Researcher: The target is a DUF3006 domain-containing protein from Senegalimassilia, possibly just one domain of it.

Target sequence: MSTSQSYYSVDRFEESENSCIAVLIDDAGNQRDVPASYLPEEATEGSCIVPQIDGTYKLDARETATRTKRIRAKMTALFID

Starting antibody Fv, each chain numbered sequentially: VH: QVQLQESGPELVKPGASVKISCKASGYISRYGTMSWVKQSNGKSLEWIGIILVPIGPTNYNQKFKGKATLTVDQASSTAYMQLNSLTSEDSAVYYCVRIDLLYNLEAYWGQGTTLTVSS VL: DIVLTQSPSSIYASLGERVTLTCKASQDIDDDLNWFQQKPGKSPKTLIYRASRLADGVPSRFSGGGSGQDYSLTISSLEFEDIGIYYCLQLERAPLTFGGGTRLEIK

Backbone model:
Amino acid sequence: MSTSQSYYSVDRFEESENSCIAVLIDDAGNQRDVPASYLPEEATEGSCIVPQIDGTYKLDARETATRTKRIRAKMTALFID
Amino acid sequence: QVQLQESGPELVKPGASVKISCKASGYISRYGTMSWVKQSNGKSLEWIGIILVPIGPTNYNQKFKGKATLTVDQASSTAYMQLNSLTSEDSAVYYCVRIDLLYNLEAYWGQGTTLTVSS
Amino acid sequence: DIVLTQSPSSIYASLGERVTLTCKASQDIDDDLNWFQQKPGKSPKTLIYRASRLADGVPSRFSGGGSGQDYSLTISSLEFEDIGIYYCLQLERAPLTFGGGTRLEIK
């Protein structure tokens, strides 16, 4: 039990005059928009976050690092000769 | 699930250019890519190149450098491939293929665009 | 370039039989392999990604296996709708390359 974890990735932040929205993407590719204030302060584009019971999100720094390394390696392999 | 809609069949003369479009129905993340694939004679498959959506680098198969140009319009979620200086050897079915680097490199295929180059 | 060699080139099998296709890569591709099916006149449909993961909506009779340079696709019990050509595709590095295909037909 507890090997499965539901993750969102922070895709981007969209700002307007009165608000900042975080656009989140789950591992199935579904978009979810939430107020940026629901995210941990250190969250940036590419951060891997986990929903909490109170409706906020927690950063998973280890999963974020793992995914970032994998994506960088694949970017090199596919786009750089 | 993402669906890809390619532009319709093209009949063109040798020497002309053509621009094929591929519109994605779902959201494409910042790590989304679109590849293009040529299928000749209903069997032979060749990778043409890849572009990072929404804005980013391209990489081309050496065989198609100078023949194909890949672009993207993020606002409409549409990728484009332009083929120049067409000859009968360019007659084939062309597929767009979405691959998202975040999602374990699963390929999603468009329905194909048939290009016929004849004099 | 990474060469993918599929075998056999054709399979003739009876309904209900277990069918296995292979794809051998010229170098380690770290499980970055898709299997896809193409039926006559239709566009390709991905069956397996990351060598062993079943794509959404694909029947559970399909499975993928192998690692490194040696990969396989298995259909546990052949059905009539499985007729078509099966390809492997490596996504380890550019240029992306394809196997030559395996044609599957019913006896």

Modeller: All structures and outcomes here are computed predictions, not measurements.

Researcher: VH Leu101 in CDR-H3 packs against target Met75, while VL Ala94 in CDR-L3 touches target Leu78 and forms a backbone hydrogen bond with Ala77. Does VH p.Leu101Val/VL p.Ala94Lys improve affinity?

Modeller: No, predicted affinity drops, so the start remains the reference. The shorter valine only grazes the target. The lysine reaches target Asp81 and the Ile80 backbone but gives up both alanine contacts. The new polar bonds probably cannot repay the lost fit.

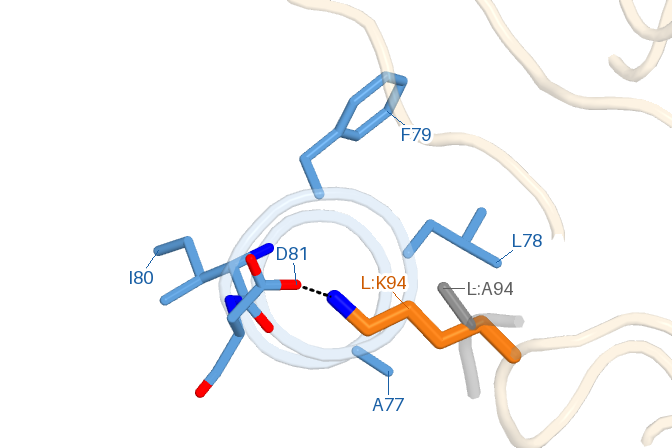
VL p.Ala94Lys near target Ala77, Leu78, Ile80 and Asp81, with the old side chain gray, the new one orange and the target blue. These views use one predicted model apiece and draw its polar contacts as dashes; the text goes by what most predictions agree on, which may be fewer bonds.

Researcher: VH Tyr27 in CDR-H1 hydrogen-bonds to target Asp11 and Arg12 and touches Ile25. VH Leu52 in CDR-H2 contacts target Met75 and Phe79, and VH Leu102 is peripheral. Where does VH p.Tyr27Met/p.Leu52Ala/p.Leu102Thr land?

Modeller: On par with the reference in the prediction. The methionine trades the hydrogen bonds for packing on target Ile25 and Gln31, the alanine keeps only Phe79, and the threonine skims Ile71. The contacts don't explain why these losses are tolerated.

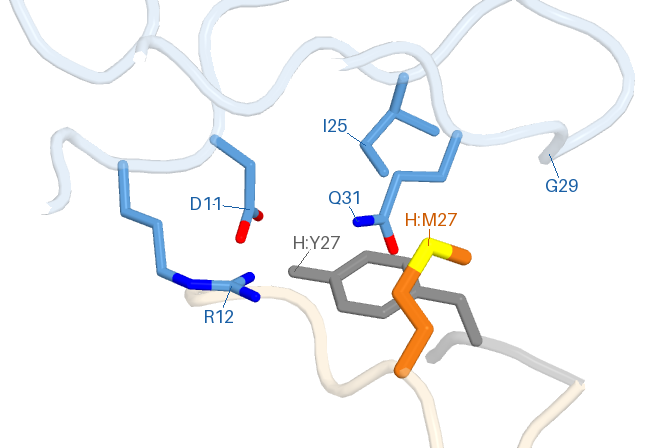
VH p.Tyr27Met with target Asp11, Arg12, Ile25 and Gln31.

Researcher: VH Leu101 rests on target Met75, and VL Leu96 brushes target Leu78. Would VH p.Leu101Ile/VL p.Leu96Val raise or lower binding?

Modeller: Neither is expected. The isoleucine still packs on target Met75, and the valine stays marginal. A hydrophobic side chain of leucine's size seems adequate at VH 101.

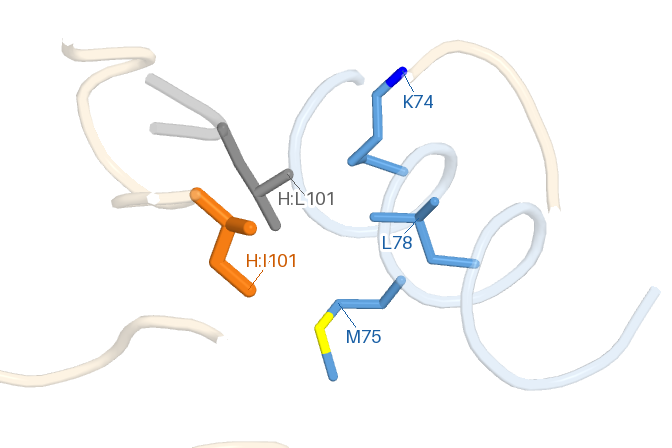
VH p.Leu101Ile with target Lys74, Met75 and Leu78.

Researcher: VH Leu52 and Asn59 both touch target Phe79, and the asparagine hydrogen-bonds to the target's Leu78 backbone. Does VH p.Leu52Tyr/p.Asn59Thr improve affinity?

Modeller: No, predicted affinity is steady. The tyrosine covers target Met75 and Phe79 as leucine does, and the threonine preserves both asparagine contacts, presumably because its hydroxyl can stand in for the amide.

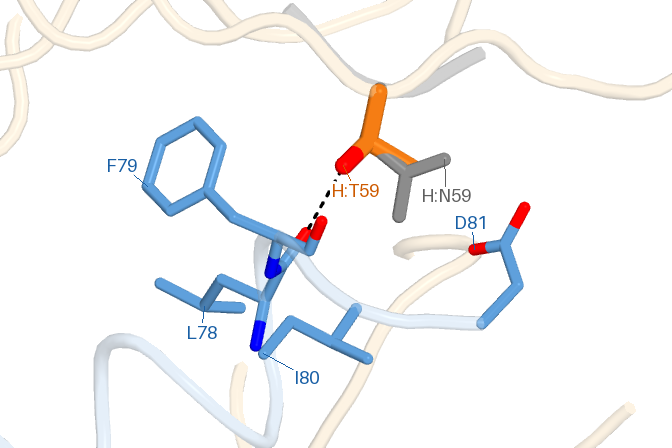
VH p.Asn59Thr with target Leu78 and Phe79.

Researcher: VH Thr33 packs on target Phe79, and VH Tyr103 on target Ile25 and Gly29. Where does VH p.Thr33His/p.Tyr103Phe land?

Modeller: Below the reference, by prediction. The histidine still meets target Phe79, but the phenylalanine keeps only Ile25, and VH Leu105 loses its packing on target Lys74. The bulkier histidine may disturb neighbouring loops, though the two effects can't be separated.

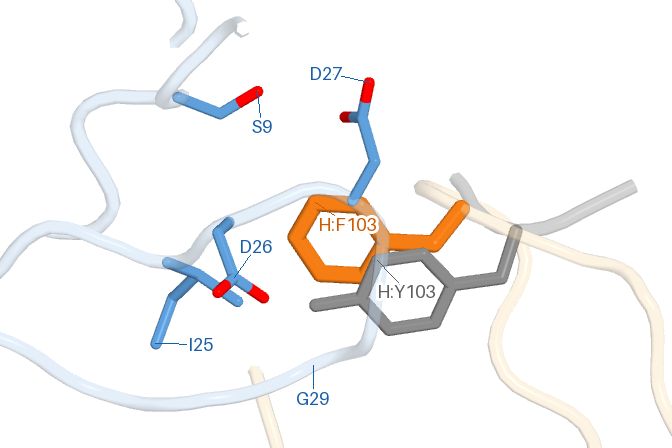
VH p.Tyr103Phe with target Ile25, Asp27 and Gly29.

Researcher: VH Leu102 grazes target Ser9, Arg70 and Ile71, while VL Arg93 lies against target Ala77. Would VH p.Leu102Ser/VL p.Arg93Glu raise or lower binding?

Modeller: It would likely leave binding unchanged. Both new residues make only faint contact, and VH Asn59 gains packing on target Leu78. Tolerating a charge reversal suggests that VL 93 need not be positive.

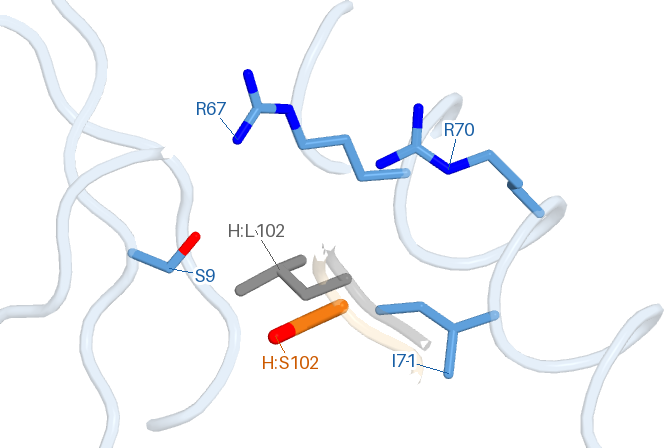
VH p.Leu102Ser with target Ser9, Arg70 and Ile71.

Researcher: VH Tyr31 packs on target Ile71, and VL Arg93 on target Ala77. Does VH p.Tyr31Gln/VL p.Arg93Gln improve affinity?

Modeller: No, modelled affinity falls. VH Gln31 has no stable contact, VL Gln93 only skims the target, and VH Arg30 loses its backbone's hydrogen bond to target Asp11. Since glutamate at VL 93 is similarly detached yet tolerated, I suspect the loss of the aromatic ring over target Ile71.

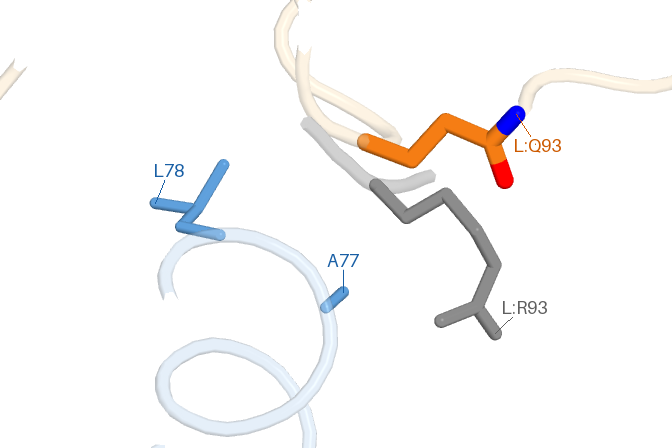
VL p.Arg93Gln with target Ala77 and Leu78.

Researcher: VH Pro57 brushes target Phe79. VH Leu105 packs on target Lys74, which also hydrogen-bonds to the backbone of VL Leu91. Where does VH p.Pro57Ser/p.Leu105Tyr/VL p.Leu91Val land?

Modeller: Level with the reference, as computed. The serine stays marginal and both target Lys74 contacts survive. Tyrosine can lie along a lysine's hydrocarbon stem much as leucine does, and a backbone bond needs no particular side chain.

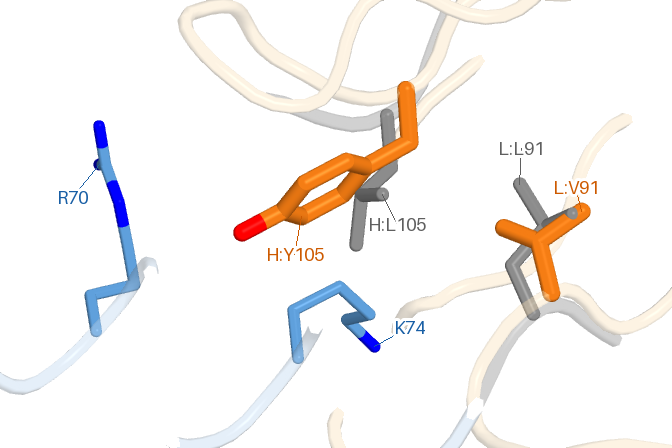
VH p.Leu105Tyr and VL p.Leu91Val with target Arg70 and Lys74.

Researcher: VH Arg30 hydrogen-bonds to target Asp11 and forms a salt bridge with Glu45. VH Thr33 contacts target Phe79, and VH Tyr103 target Ile25 and Gly29. Would VH p.Arg30Met/p.Thr33Asp/p.Tyr103Asn raise or lower binding?

Modeller: Lower it, most likely. The uncharged methionine merely packs on target Glu45, and the aspartate and asparagine lose steady contact. A charge pair and two packing sites go together, so any of the three could be responsible.

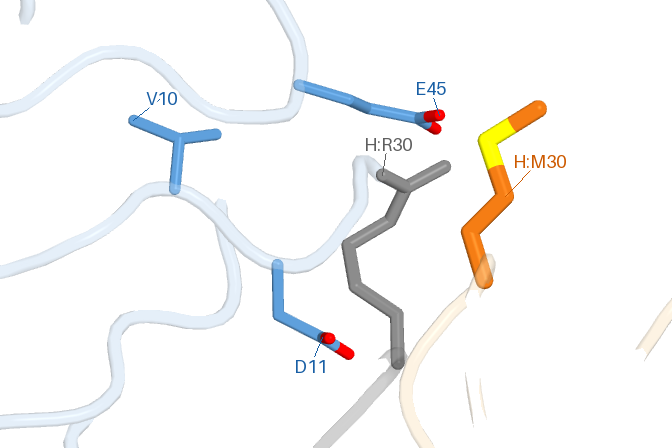
VH p.Arg30Met with target Asp11 and Glu45.

Researcher: VH Asn59 bonds to the target's Leu78 backbone, VH Tyr103 covers target Ile25 and Gly29, and VL Arg93 touches target Ala77. Does VH p.Asn59Ser/p.Tyr103Ile/VL p.Arg93Thr improve affinity?

Modeller: No, it is predicted to hold steady. The serine bonds to the target backbone at Leu78 and Ile80, the threonine does so at Ala77, and the isoleucine packs on Asp27 instead. Small hydroxyl side chains seem suited to this exposed backbone and may offset the lost ring.

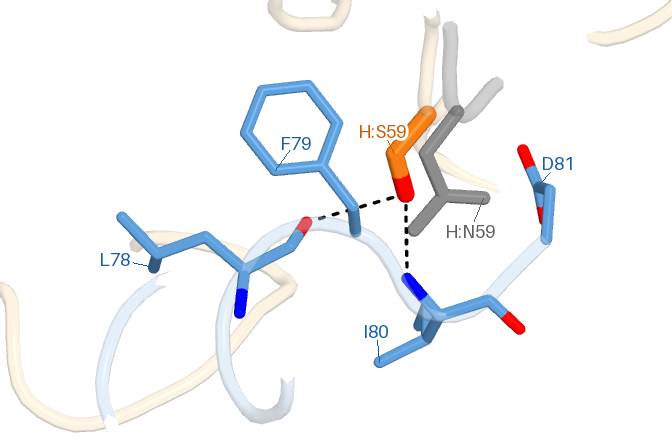
VH p.Asn59Ser with target Leu78, Phe79 and Ile80.

Researcher: Back to VH Leu101, on target Met75, and VL Ala94, on target Ala77 and Leu78. Where does VH p.Leu101Glu/VL p.Ala94Ile land?

Modeller: Below the reference in the model. The glutamate makes no lasting contact, and the isoleucine keeps target Leu78 but loses the Ala77 backbone bond. A charge probably suits this greasy patch poorly, and both larger replacements at VL 94 have come with loss of that bond.

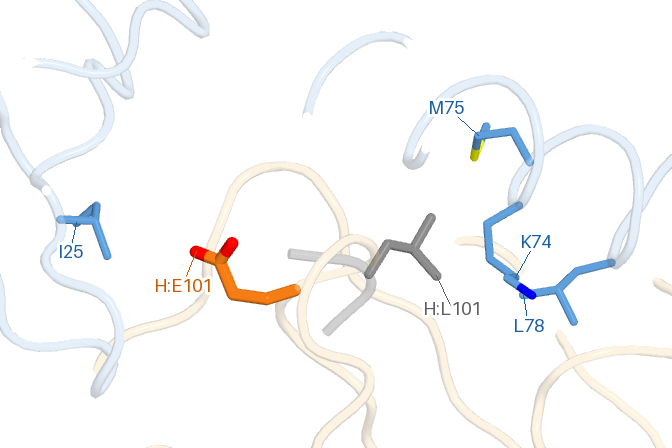
VH p.Leu101Glu with target Lys74, Met75 and Leu78.

Researcher: VH Tyr31 sits on target Ile71, and VL Arg93 on target Ala77. Would VH p.Tyr31His/VL p.Arg93Tyr raise or lower binding?

Modeller: The prediction is that it lowers it. The histidine hardly reaches target Ile71, and the new tyrosine finds no stable partner. The VH Leu101 contact with target Met75 and the VL Glu92 backbone bond to target Lys74 also go. This again suggests that VH Tyr31 matters, without isolating it.

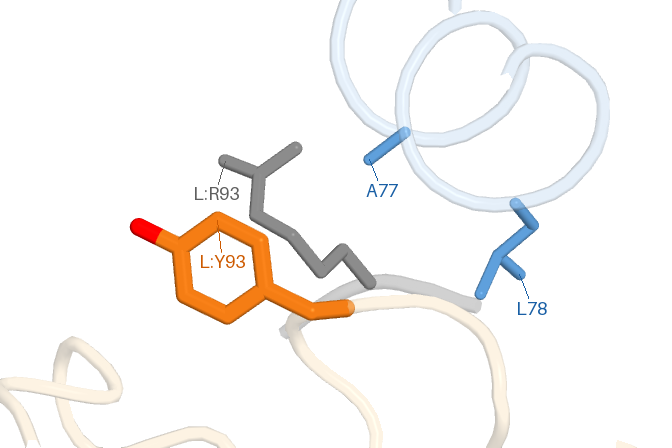
VL p.Arg93Tyr with target Ala77 and Leu78.

Researcher: In CDR-H2, VH Ile50 and Leu52 both contact target Phe79, and the leucine also reaches Met75. Does VH p.Ile50Leu/p.Leu52Met improve affinity?

Modeller: No, predicted affinity drops. Both residues keep their partners, so the contacts offer little explanation. With alanine and tyrosine tolerated at VH 52, the branched shape of VH Ile50 is my suspect.

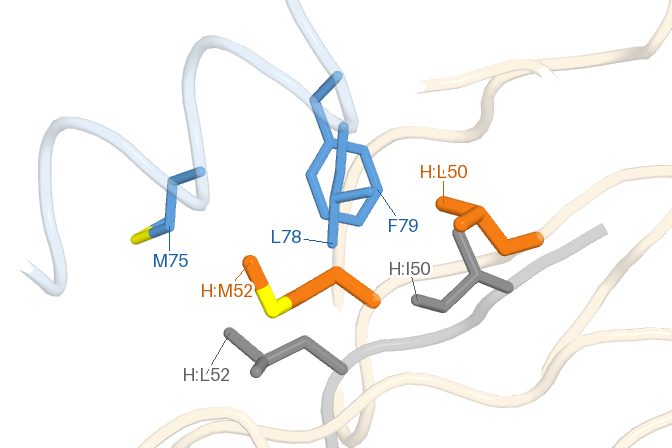
VH p.Ile50Leu/p.Leu52Met with target Met75, Leu78 and Phe79.

Researcher: VH Pro57 only grazes target Phe79, and VH Tyr103 packs on target Ile25 and Gly29. Where does VH p.Pro57Leu/p.Tyr103Phe land?

Modeller: Above the reference in the prediction, so both substitutions carry forward. The leucine packs on target Phe79, and the phenylalanine adds target Asp27 to the tyrosine's contacts. More hydrophobic cover for Phe79 is a plausible reason. The same phenylalanine appears in the weaker round five variant, so it guarantees no gain.

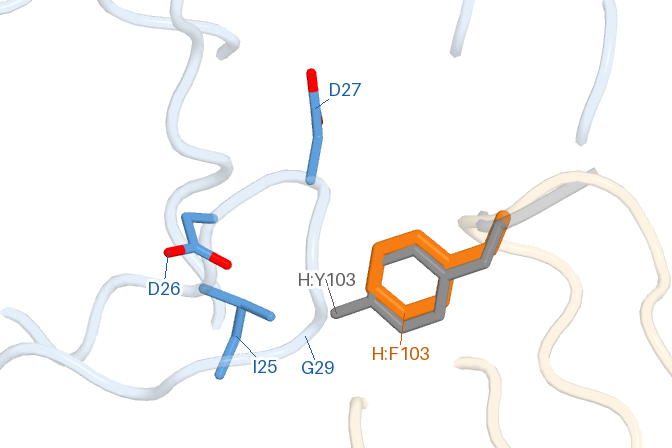
VH p.Tyr103Phe with target Ile25, Asp27 and Gly29.

Researcher: In this new reference, VH Ile50 touches target Phe79, and VH Phe103 target Ile25, Asp27 and Gly29. Would VH p.Ile50Val/p.Phe103Tyr raise or lower binding?

Modeller: Lower it, most likely. The valine still touches target Phe79, but the tyrosine moves to target Ser9, and VH Arg30 loses its salt bridge with target Glu45. Either the smaller side chain or the restored hydroxyl could be unsettling the fit.

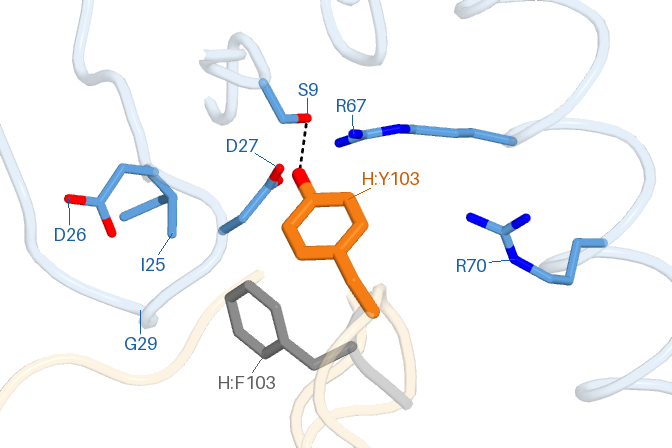
VH p.Phe103Tyr with target Ser9, Ile25, Asp27 and Gly29.

Researcher: VH Tyr27 packs on target Ile25, VH Leu105 on target Lys74, and VL Leu96 skims target Leu78. Does VH p.Tyr27Phe/p.Leu105Pro/VL p.Leu96Phe improve affinity?

Modeller: No, computed affinity declines and the binder shifts on the target. VH Phe27 packs on target Asp11, Ile25 and Gln31, and VL Phe96 on target Leu78, but the proline loses contact. VH Thr33 and Asn59 leave target Phe79, and VH Leu101 leaves target Met75. Proline may distort CDR-H3, or the bulk at VL 96 may displace the target.

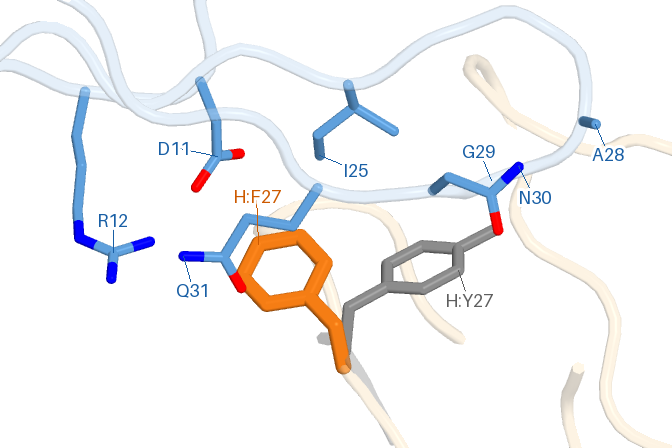
VH p.Tyr27Phe with target Asp11, Arg12, Ile25 and Gln31.

Researcher: VH Arg30 engages target Asp11 and Glu45, and VH Leu52 target Met75 and Phe79. Where does VH p.Arg30Val/p.Leu52Asp land?

Modeller: It is predicted to fall below the reference. The valine only packs on target Glu45, although VH Ser29 picks up a bond to target Asp11. The aspartate keeps the leucine's partners. Removing a positive charge from an acidic patch and placing a negative one against hydrophobic residues could both be costly.

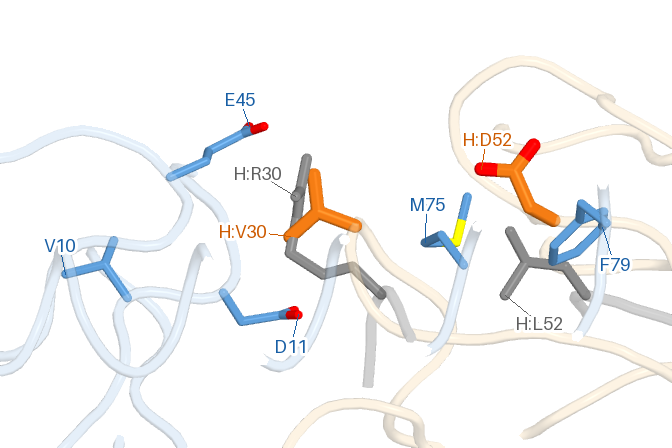
VH p.Arg30Val/p.Leu52Asp with target Asp11, Glu45, Met75 and Phe79.

Researcher: VH Gly32 and Pro54 have no stable target contact. In this reference, VH Leu102 packs on target Ser9 and bonds through its backbone to Arg70. Would VH p.Gly32Thr/p.Pro54Asp/p.Leu102Gln raise or lower binding?

Modeller: Raise it, most likely, and this becomes the reference. The glutamine packs on target Ile71 instead, while the threonine and aspartate stay out of contact. VH Tyr27 regains packing on target Arg12, and VH Leu101 adds target Leu78. The loops may be better seated, but no single substitution can take the credit.

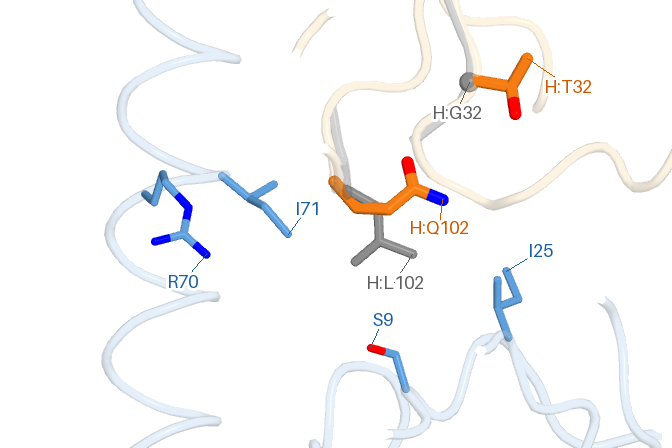
VH p.Gly32Thr and p.Leu102Gln with target Ser9, Ile25, Arg70 and Ile71.

Researcher: Which design is best overall?

Modeller: That last one, carrying VH p.Gly32Thr/p.Pro54Asp/p.Pro57Leu/p.Leu102Gln/p.Tyr103Phe with VL unchanged. It is predicted to bind far better than the start, with a confidently modelled interface.

Final sequence: VH: QVQLQESGPELVKPGASVKISCKASGYISRYTTMSWVKQSNGKSLEWIGIILVDIGLTNYNQKFKGKATLTVDQASSTAYMQLNSLTSEDSAVYYCVRIDLQFNLEAYWGQGTTLTVSS VL: DIVLTQSPSSIYASLGERVTLTCKASQDIDDDLNWFQQKPGKSPKTLIYRASRLADGVPSRFSGGGSGQDYSLTISSLEFEDIGIYYCLQLERAPLTFGGGTRLEIK

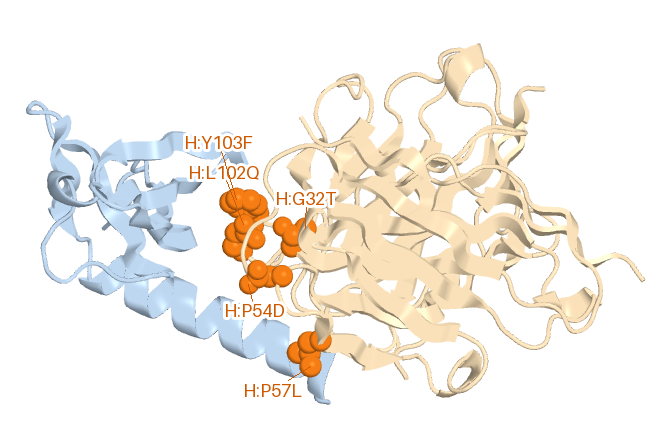
The final complex, with the target pale blue, the binder pale orange and side chains that differ from the start as orange spheres.

Researcher: What does this target want from a binder?

Modeller: The predictions favor hydrophobic cover for its helical residues Ile71, Met75, Leu78 and Phe79. That comes from VH Tyr31, leucine or isoleucine at VH 101, and VH Thr33, Ile50, Leu52 and Leu57 around Phe79. Target Lys74 pairs with the acidic VL Asp32 and Glu92, with leucine or tyrosine at VH 105 alongside. The target backbone at Ala77 and Leu78 suits a small VL Ala94 and a short hydrogen-bonding side chain at VH 59. Elsewhere, the favored design puts VH Arg30 against target Asp11 and Glu45, VH Phe103 on target Asp27 and Gly29, and the replaceable VH Tyr27 by target Asp11 and Arg12.

The predictions disfavor acidic residues against the hydrophobic patch, larger side chains at VL 94, proline at VH 105, and replacing VH Arg30, Tyr31, Thr33 or Ile50. Each of these warnings is an inference from substitutions made in combination.